A nanobody against a helix-turn-helix protein from Acetobacteraceae

The target was a helix-turn-helix domain-containing protein from Acetobacteraceae, possibly one domain of a longer chain. Its site combined an N-terminal loop with neighbouring helical surfaces.

Target sequence: MMLIPTPADIECAAARQGQSIGDVCKRAGVARSTFQRWKSGETSPTISVLTKLVKALGENNETPDPNSEAA

Starting nanobody (VHH): EVQLVESGGGLVQPGGSLRLSCAASGYTYSILGTGWYRQAPGKGREFVAAIHLAGSTDYADSVKGRFTISRDNSKNTVYLQMNSLRAEDTAVYYCAAGTIDIIEQFYWGQGTQVTVSS

Predicted starting complex, target first:
């Protein structure tokens, strides 16, 4: 009941960066299957897994180039 | 860093309506979700509603059917339409955002007072 990212939010953020979820998982050090189990509802992620995924999103897209992307 | 500014609070009679706005500025493309929390005197801060980056919405049971959260991406603004207001909705309403640069904490606005009183 709170502002915790969903798997869809992670996927949407990755897509805005032009990255697949596989690329984000690899960069985060999170197994693709760990993400898939979260997405399917089989598991809930630890704070560590969420932090790794979100950090990987930030590392890939340090600052958007205004000339290359829509906000 | 993201800044959030709420507006639209005020005094309203029971059964009335208000629309709150939360305008985001700064590093807004980092936002993964925006929502509203409220805090009545002597109580803890409680969840009201959220809208996620991917478009899903969540509501507290106490506001379902009366409150609607929505988003205008062109203005970086999230709205909370509050209908059928009751005395128990009286609180300070805070906008909150979860972002890619801080997952364990939210960015918070300063709050806007909503008072439902005869």
């Amino acid at each position: 009941m709170m502002l915790i990212p969903t798997p869809a939010d992670i996927e949407c953020a990755a897509a805005r960066q032009g990255q697949s979820i596989g690329d984000v998982c690899k960069r985060a050090g999170v197994a693709r299957s760990t993400f898939q189990r979260w997405k399917s509802g089989e598991t809930s992620p630890t704070i560590s897994v969420l932090t790794k995924l979100v950090k990987a999103l930030g590392e890939n897209n340090e600052t958007p180039d205004p000339n290359s992307e829509a906000a | 860093e993201v800044q959030l500014v709420e507006s639209g609070g005020g005094l309203v009679q029971p059964g009335g309506s208000l629309r709150l706005s939360c305008a985001a500025s700064g590093y807004t493309y980092s936002i993964l979700g925006t929502g509203w929390y409220r805090q009545a005197p002597g109580k803890g801060r409680e969840f009201v509603a959220a809208i996620h980056l991917a478009g899903s919405t969540d509501y507290a049971d106490s506001v379902k059917g009366r409150f609607t959260i929505s988003r205008d991406n062109s203005k970086n603004t999230v709205y909370l339409q509050m209908n059928s207001l009751r005395a128990e909705d009286t609180a300070v309403y805070y906008c909150a955002a979860g972002t890619i640069d801080i997952i364990e904490q939210f960015y918070w606005g300063q709050g806007t007072q909503v008072t439902v009183s005869s």

Nothing was measured in the laboratory; all structures and effects on binding were computed. Residues are numbered sequentially along each chain, not by an antibody scheme.

In the starting model, the binder's CDR2 residues H52, L53 and A54 surrounded target D9. Binder F47, A50, L32 and F106 lay along the N-terminal loop, while I100 and I103 in CDR3 met the helix bearing target V54. Each mutant was made from, and compared with, the incumbent, the best design up to that point.

The first mutant, G33->A + G98->R, replaced glycines in CDR1 and CDR3 that only grazed target L3. It was predicted to improve binding and became the incumbent. A33 now rested against L3, while R98 lay against target L3 and P5 and hydrogen-bonded to the backbone of M2 and L3. Arginine can cover nonpolar surface with its stem while its tip reaches exposed carbonyls, which probably suited this loop, although either change could have contributed.

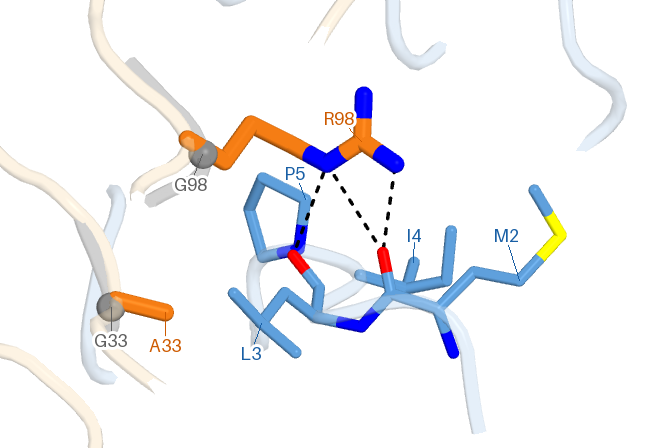
G98->R and G33->A beside target M2, L3, I4 and P5, with old side chains gray, new ones orange and target residues blue. In every panel, a dashed line is a polar contact in that particular model; some don't hold up in repeat predictions, and the text doesn't count them.

Y29->V + A33->S altered CDR1, where the backbone of Y29 bonded to target R16 and A33 touched target L3. The predicted loss was large. Both new residues kept those contacts, but binder H52 lost its hydrogen bond to target D9, and R98 and I103 left target P5. The cost seemed to arise indirectly, through rearrangement elsewhere in the interface.

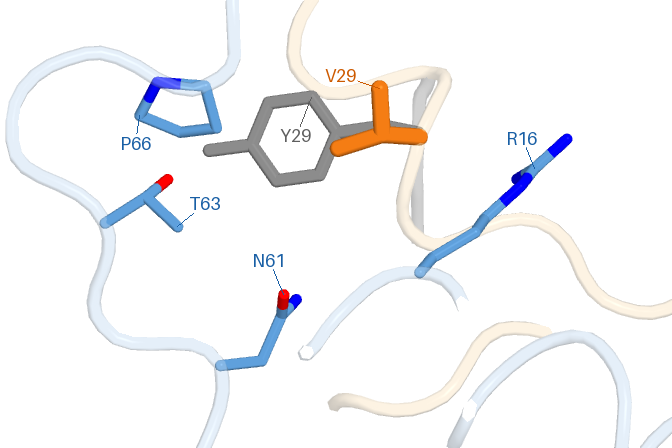
Y29->V with target R16, N61, T63 and P66.

In I100->V + F106->K, the CDR3 isoleucine had touched target V54 and L57, and the phenylalanine M2 and L3. The pair was predicted to be tolerated, with no clear gain, so the incumbent stayed. V100 met target L57, G58 and N61, and K106 kept L3, although binder F47 and A50 lost L3 and R98 lost P5. The methylene chain of lysine may have stood in for part of the ring.

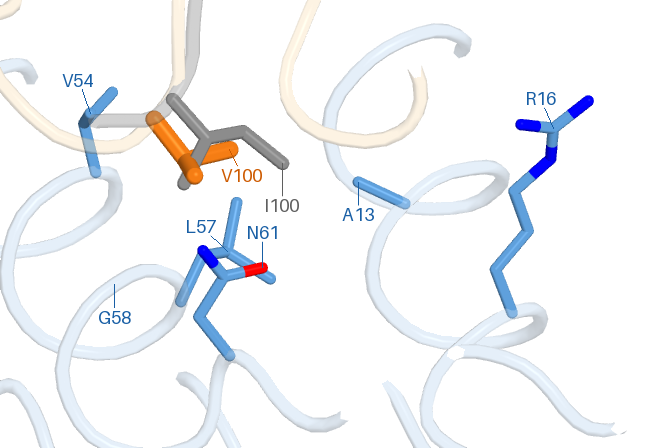
I100->V among target V54, L57, G58 and N61.

H52->Y + A54->S changed CDR2. H52 had touched target L3 and T6 and hydrogen-bonded to D9, while A54 touched A8 and bonded to D9 through its backbone. The modelled interaction got weaker. Y52 still reached L3 and D9 but made no hydrogen bond, whereas S54 added one to D9. Tyrosine probably held its donor too far out to replace histidine, and the serine bond apparently did not offset this and the packing lost around target L3 and P5.

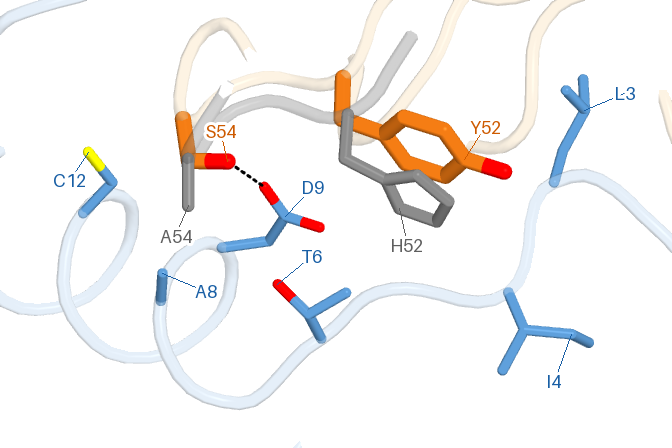
A54->S and H52->Y near target L3, T6, A8 and D9.

S30->L + H52->K replaced the same histidine together with a CDR1 serine that had no lasting contact with the target. This was predicted to be severely damaging. No reliable binding arrangement emerged, so new contacts could not be assigned. A flexible lysine may be a poor substitute for a compact ring beside target D9, despite its complementary charge, but the leucine could also have been responsible.

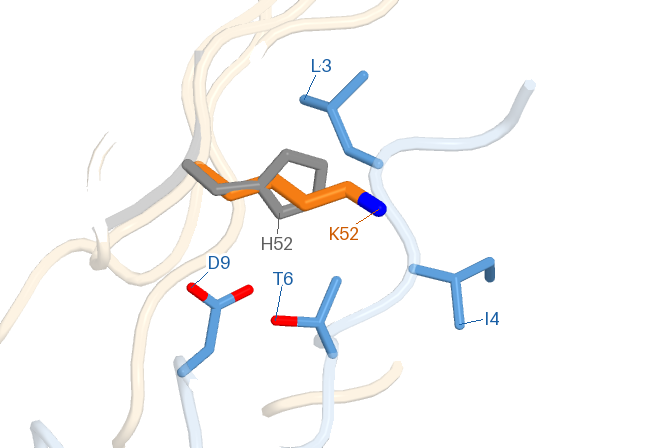
H52->K, laid onto the incumbent's pose, with target L3, I4, T6 and D9.

A33->V + F106->W enlarged two residues that touched target L3, with F106 also reaching M2. The mutant was predicted to impair binding. Both new side chains met L3, but W106 did not retain M2, and binder R98 lost its bond to the M2 backbone and its packing against L3. The extra bulk plausibly crowded the arginine away from the loop.

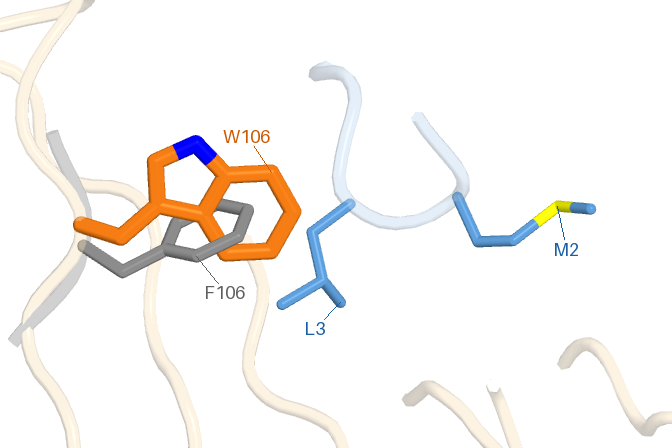
F106->W beside target M2 and L3.

I103->V + F106->L reduced two CDR3 side chains, the first touching target P5 and V54, the second M2 and L3. The result was a predicted gain, and both changes were carried forward. V103 lay against target T51, V54 and K55, and L106 kept M2 and L3. Binder Y37, R98 and I100 gained target M2, M1 and G58 respectively, while A33, F47 and A50 drew back from L3. The smaller aliphatic groups may have let CDR3 settle more closely against both helix and N-terminus.

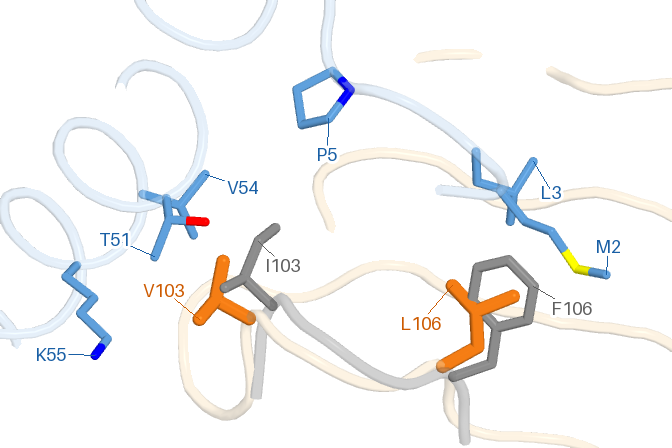
I103->V and F106->L with target M2, L3, P5, T51, V54 and K55.

T34->F + A96->W put aromatic rings at CDR1 and CDR3 positions that had only brushed target L3. It was predicted to destabilize the complex greatly, and the model could not place the binder with confidence. These positions usually lie against the nanobody's own core, so large rings may have disturbed the support for its loops.

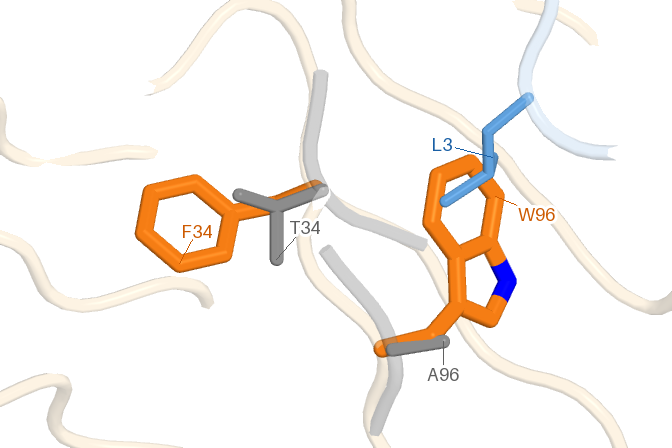
A96->W and T34->F, superposed on the incumbent's pose, with target L3.

In I100->P + E104->N, both in CDR3, the isoleucine had covered target V54, L57 and G58, and the glutamate had formed a salt bridge with K55. The pair was predicted to be advantageous and gave the new incumbent. P100 kept only L57, and N104 just skimmed target T51. In CDR1, however, Y29 now lay against target G58 and hydrogen-bonded to its backbone, and L32 reached L57. Proline may have stiffened CDR3 and left room for CDR1, outweighing the lost salt bridge, though the changes were not tested separately.

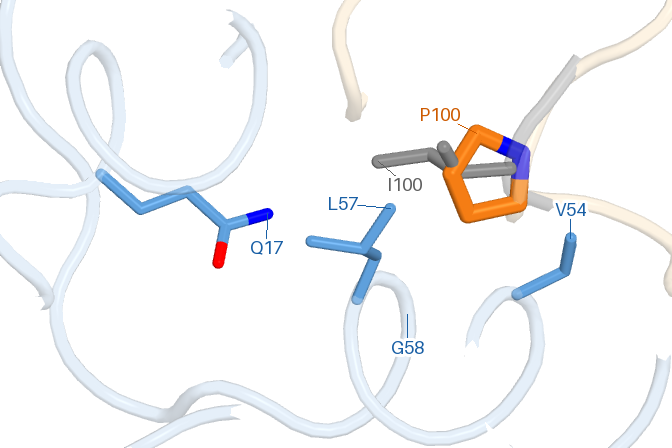
I100->P near target Q17, V54, L57 and G58.

S30->L + L32->V altered CDR1, where S30 lightly touched target R16 and L32 spanned P5, V54 and L57. The modelled interaction got much weaker. L30 reached target A13, but V32 met only P5 and D9, and binder Y29 lost its hold on G58. Valine was probably too short to bridge the N-terminal loop and the helix.

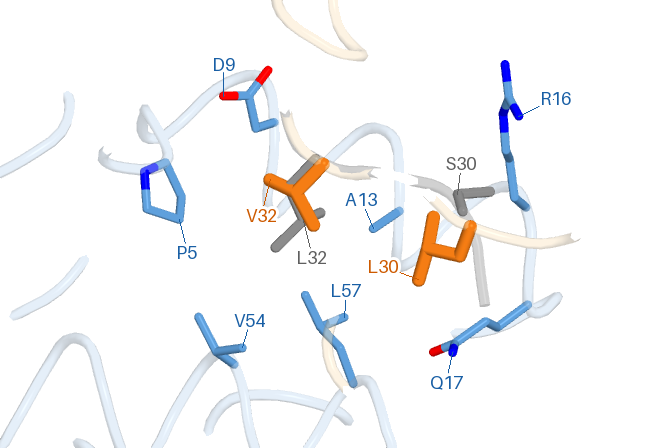
L32->V and S30->L with target P5, D9, A13, R16, V54 and L57.

S30->G + L32->V shortened that bridging leucine again, this time removing the side chain near target R16. A large predicted loss followed. G30 made no persistent contact, V32 scarcely reached P5 and D9, and Y29 again left G58. The same pattern with such different residues at position 30 pointed to the shared valine, without excluding a role for the serine.

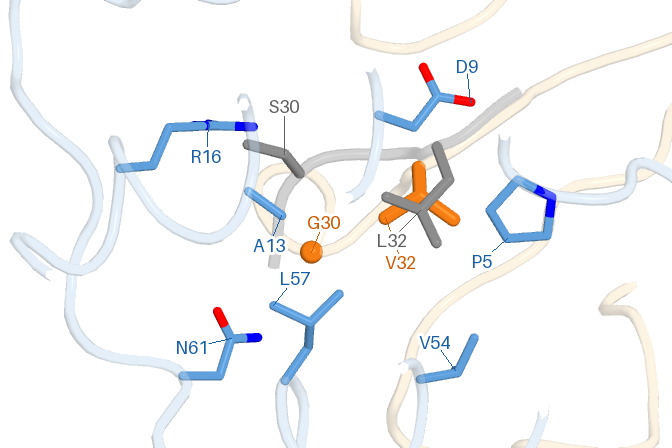
L32->V and S30->G with target P5, D9, R16, V54 and L57.

Y29->S + R98->L replaced side chains that bonded to the target's main chain, Y29 at G58 and R98 at M2 and L3. It was predicted to impair binding severely. The binder shifted, with the S29 backbone bonding to target R16 and L98 lying against L3, I4 and P5. Binder L32 lost P5, and L106 and W108 lost M2. Nonpolar contact apparently could not replace the directional bonds that had helped to orient the binder.

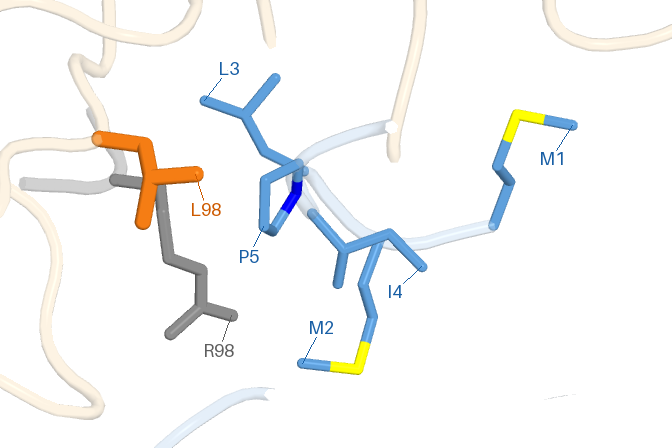
R98->L along target M1 to P5.

L53->P + R98->N changed the same arginine along with a CDR2 leucine that touched target C12 and A13 and bonded to D9 through its backbone. The predicted loss was large, and no dependable pose was found. Proline has no amide hydrogen to offer a carboxylate, and asparagine lacks the reach of arginine, so either change might have removed an anchor.

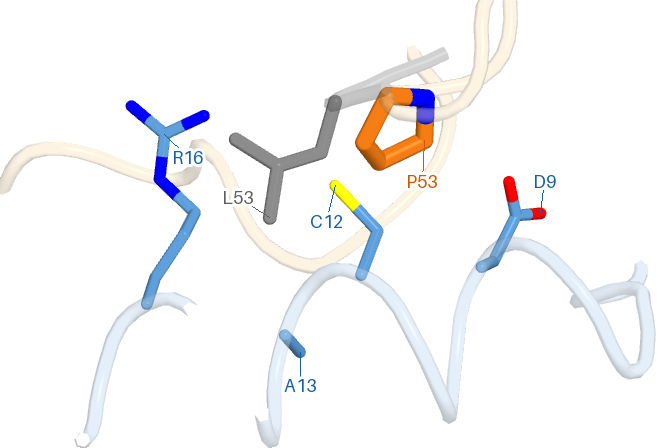
L53->P beside target D9, C12, A13 and R16.

Y29->H + A96->K replaced the tyrosine bonded to target G58 and the alanine at the fringe of target L3. The mutant was predicted to destabilize the complex. H29 left G58, touching target P64 and bonding through its backbone to R16, while K96 only grazed M2 and L3. Binder P100 gained V54 and G58, but R98 lost M1 and V103 lost T51 and K55. Histidine was perhaps too short to reproduce the tyrosine's bond, and lysine added little in return.

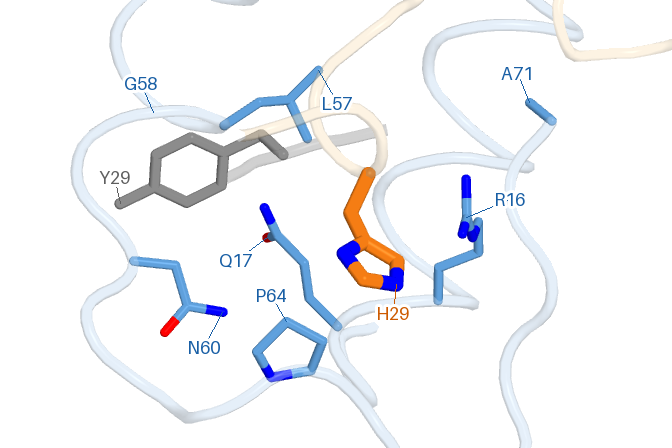
Y29->H among target R16, Q17, L57, G58 and P64.

S30->E + A96->W enlarged two residues in marginal contact with target R16 and L3 respectively. It was predicted to be highly damaging, and the binder's placement became uncertain, leaving no evidence of a salt bridge from E30 to R16. Both mutants containing W96 had behaved this way, which suggested too little room for tryptophan, although each carried another change.

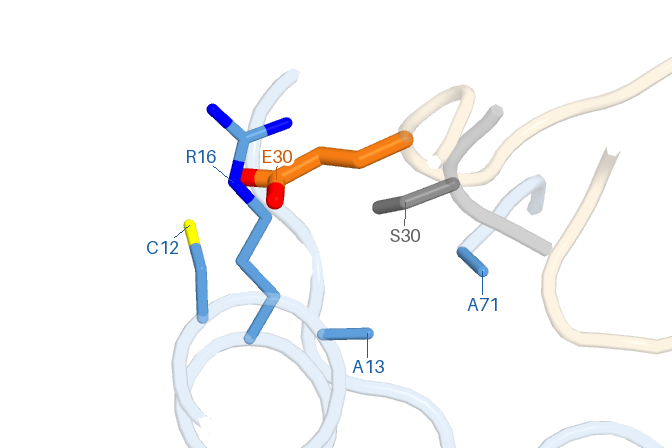
S30->E, overlaid on the incumbent's pose, with target C12, A13, R16 and A71.

A33->W + P100->I replaced an alanine that brushed target L3 and restored isoleucine where proline touched L57. The modelled interaction became far weaker, with no trustworthy pose from which to read contacts. Since earlier incumbents had accommodated I100, crowding by the tryptophan was the likelier cause.

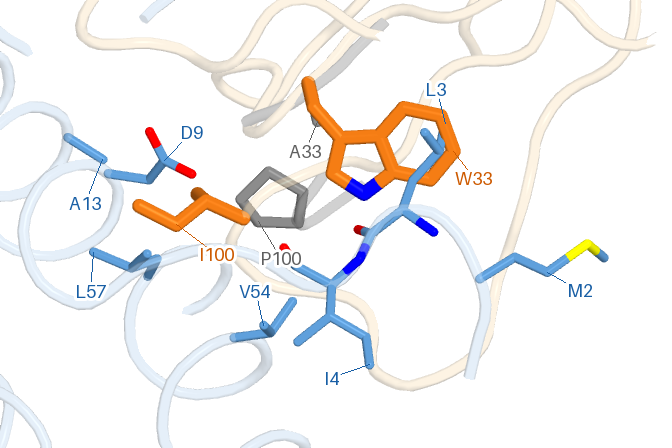
P100->I and A33->W, placed on the incumbent's pose, with target M2, L3, D9, V54 and L57.

The best design overall was the incumbent established by I100->P + E104->N. Relative to the start it carried G33->A + G98->R + I100->P + I103->V + E104->N + F106->L, with a large predicted gain in binding and a confidently modelled interface.

Final nanobody: EVQLVESGGGLVQPGGSLRLSCAASGYTYSILATGWYRQAPGKGREFVAAIHLAGSTDYADSVKGRFTISRDNSKNTVYLQMNSLRAEDTAVYYCAARTPDIVNQLYWGQGTQVTVSS

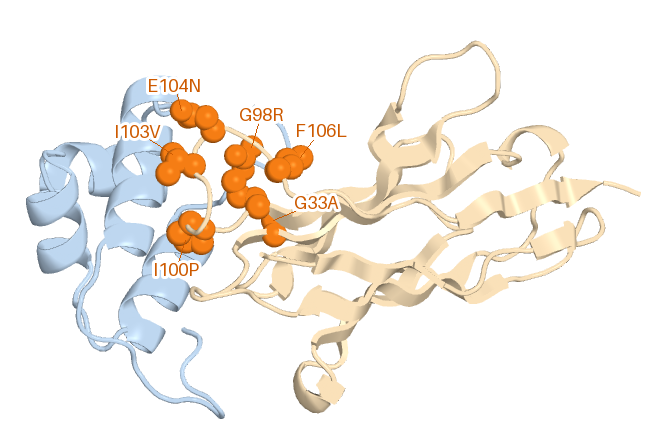
The whole final complex, with the target pale blue, the binder pale orange and side chains that differ from the start as orange spheres.

The predictions favored a binder that held three parts of this target together. At the N-terminal loop, they favored a long hydrogen-bond donor, R98, for the backbone of target M2 and L3, with binder Y37, L106 and W108 supplying nonpolar cover. At target D9, they favored H52 and the backbone amides of L53 and A54, whose side chains met target A8, C12 and A13. Along the helix from target T51 to G58, they favored compact P100 and V103, a leucine at 32 long enough to bridge to target P5, and a tyrosine at 29 reaching the G58 backbone. A salt bridge to target K55 appeared dispensable.

The predictions disfavored bulky residues at binder positions 33, 34 and 96, tryptophan at 106, proline at 53, shorter side chains at 29, 32 and 98, and the replacements tried for S30 and H52. Because changes always came in pairs, each of these single-position preferences remained an inference.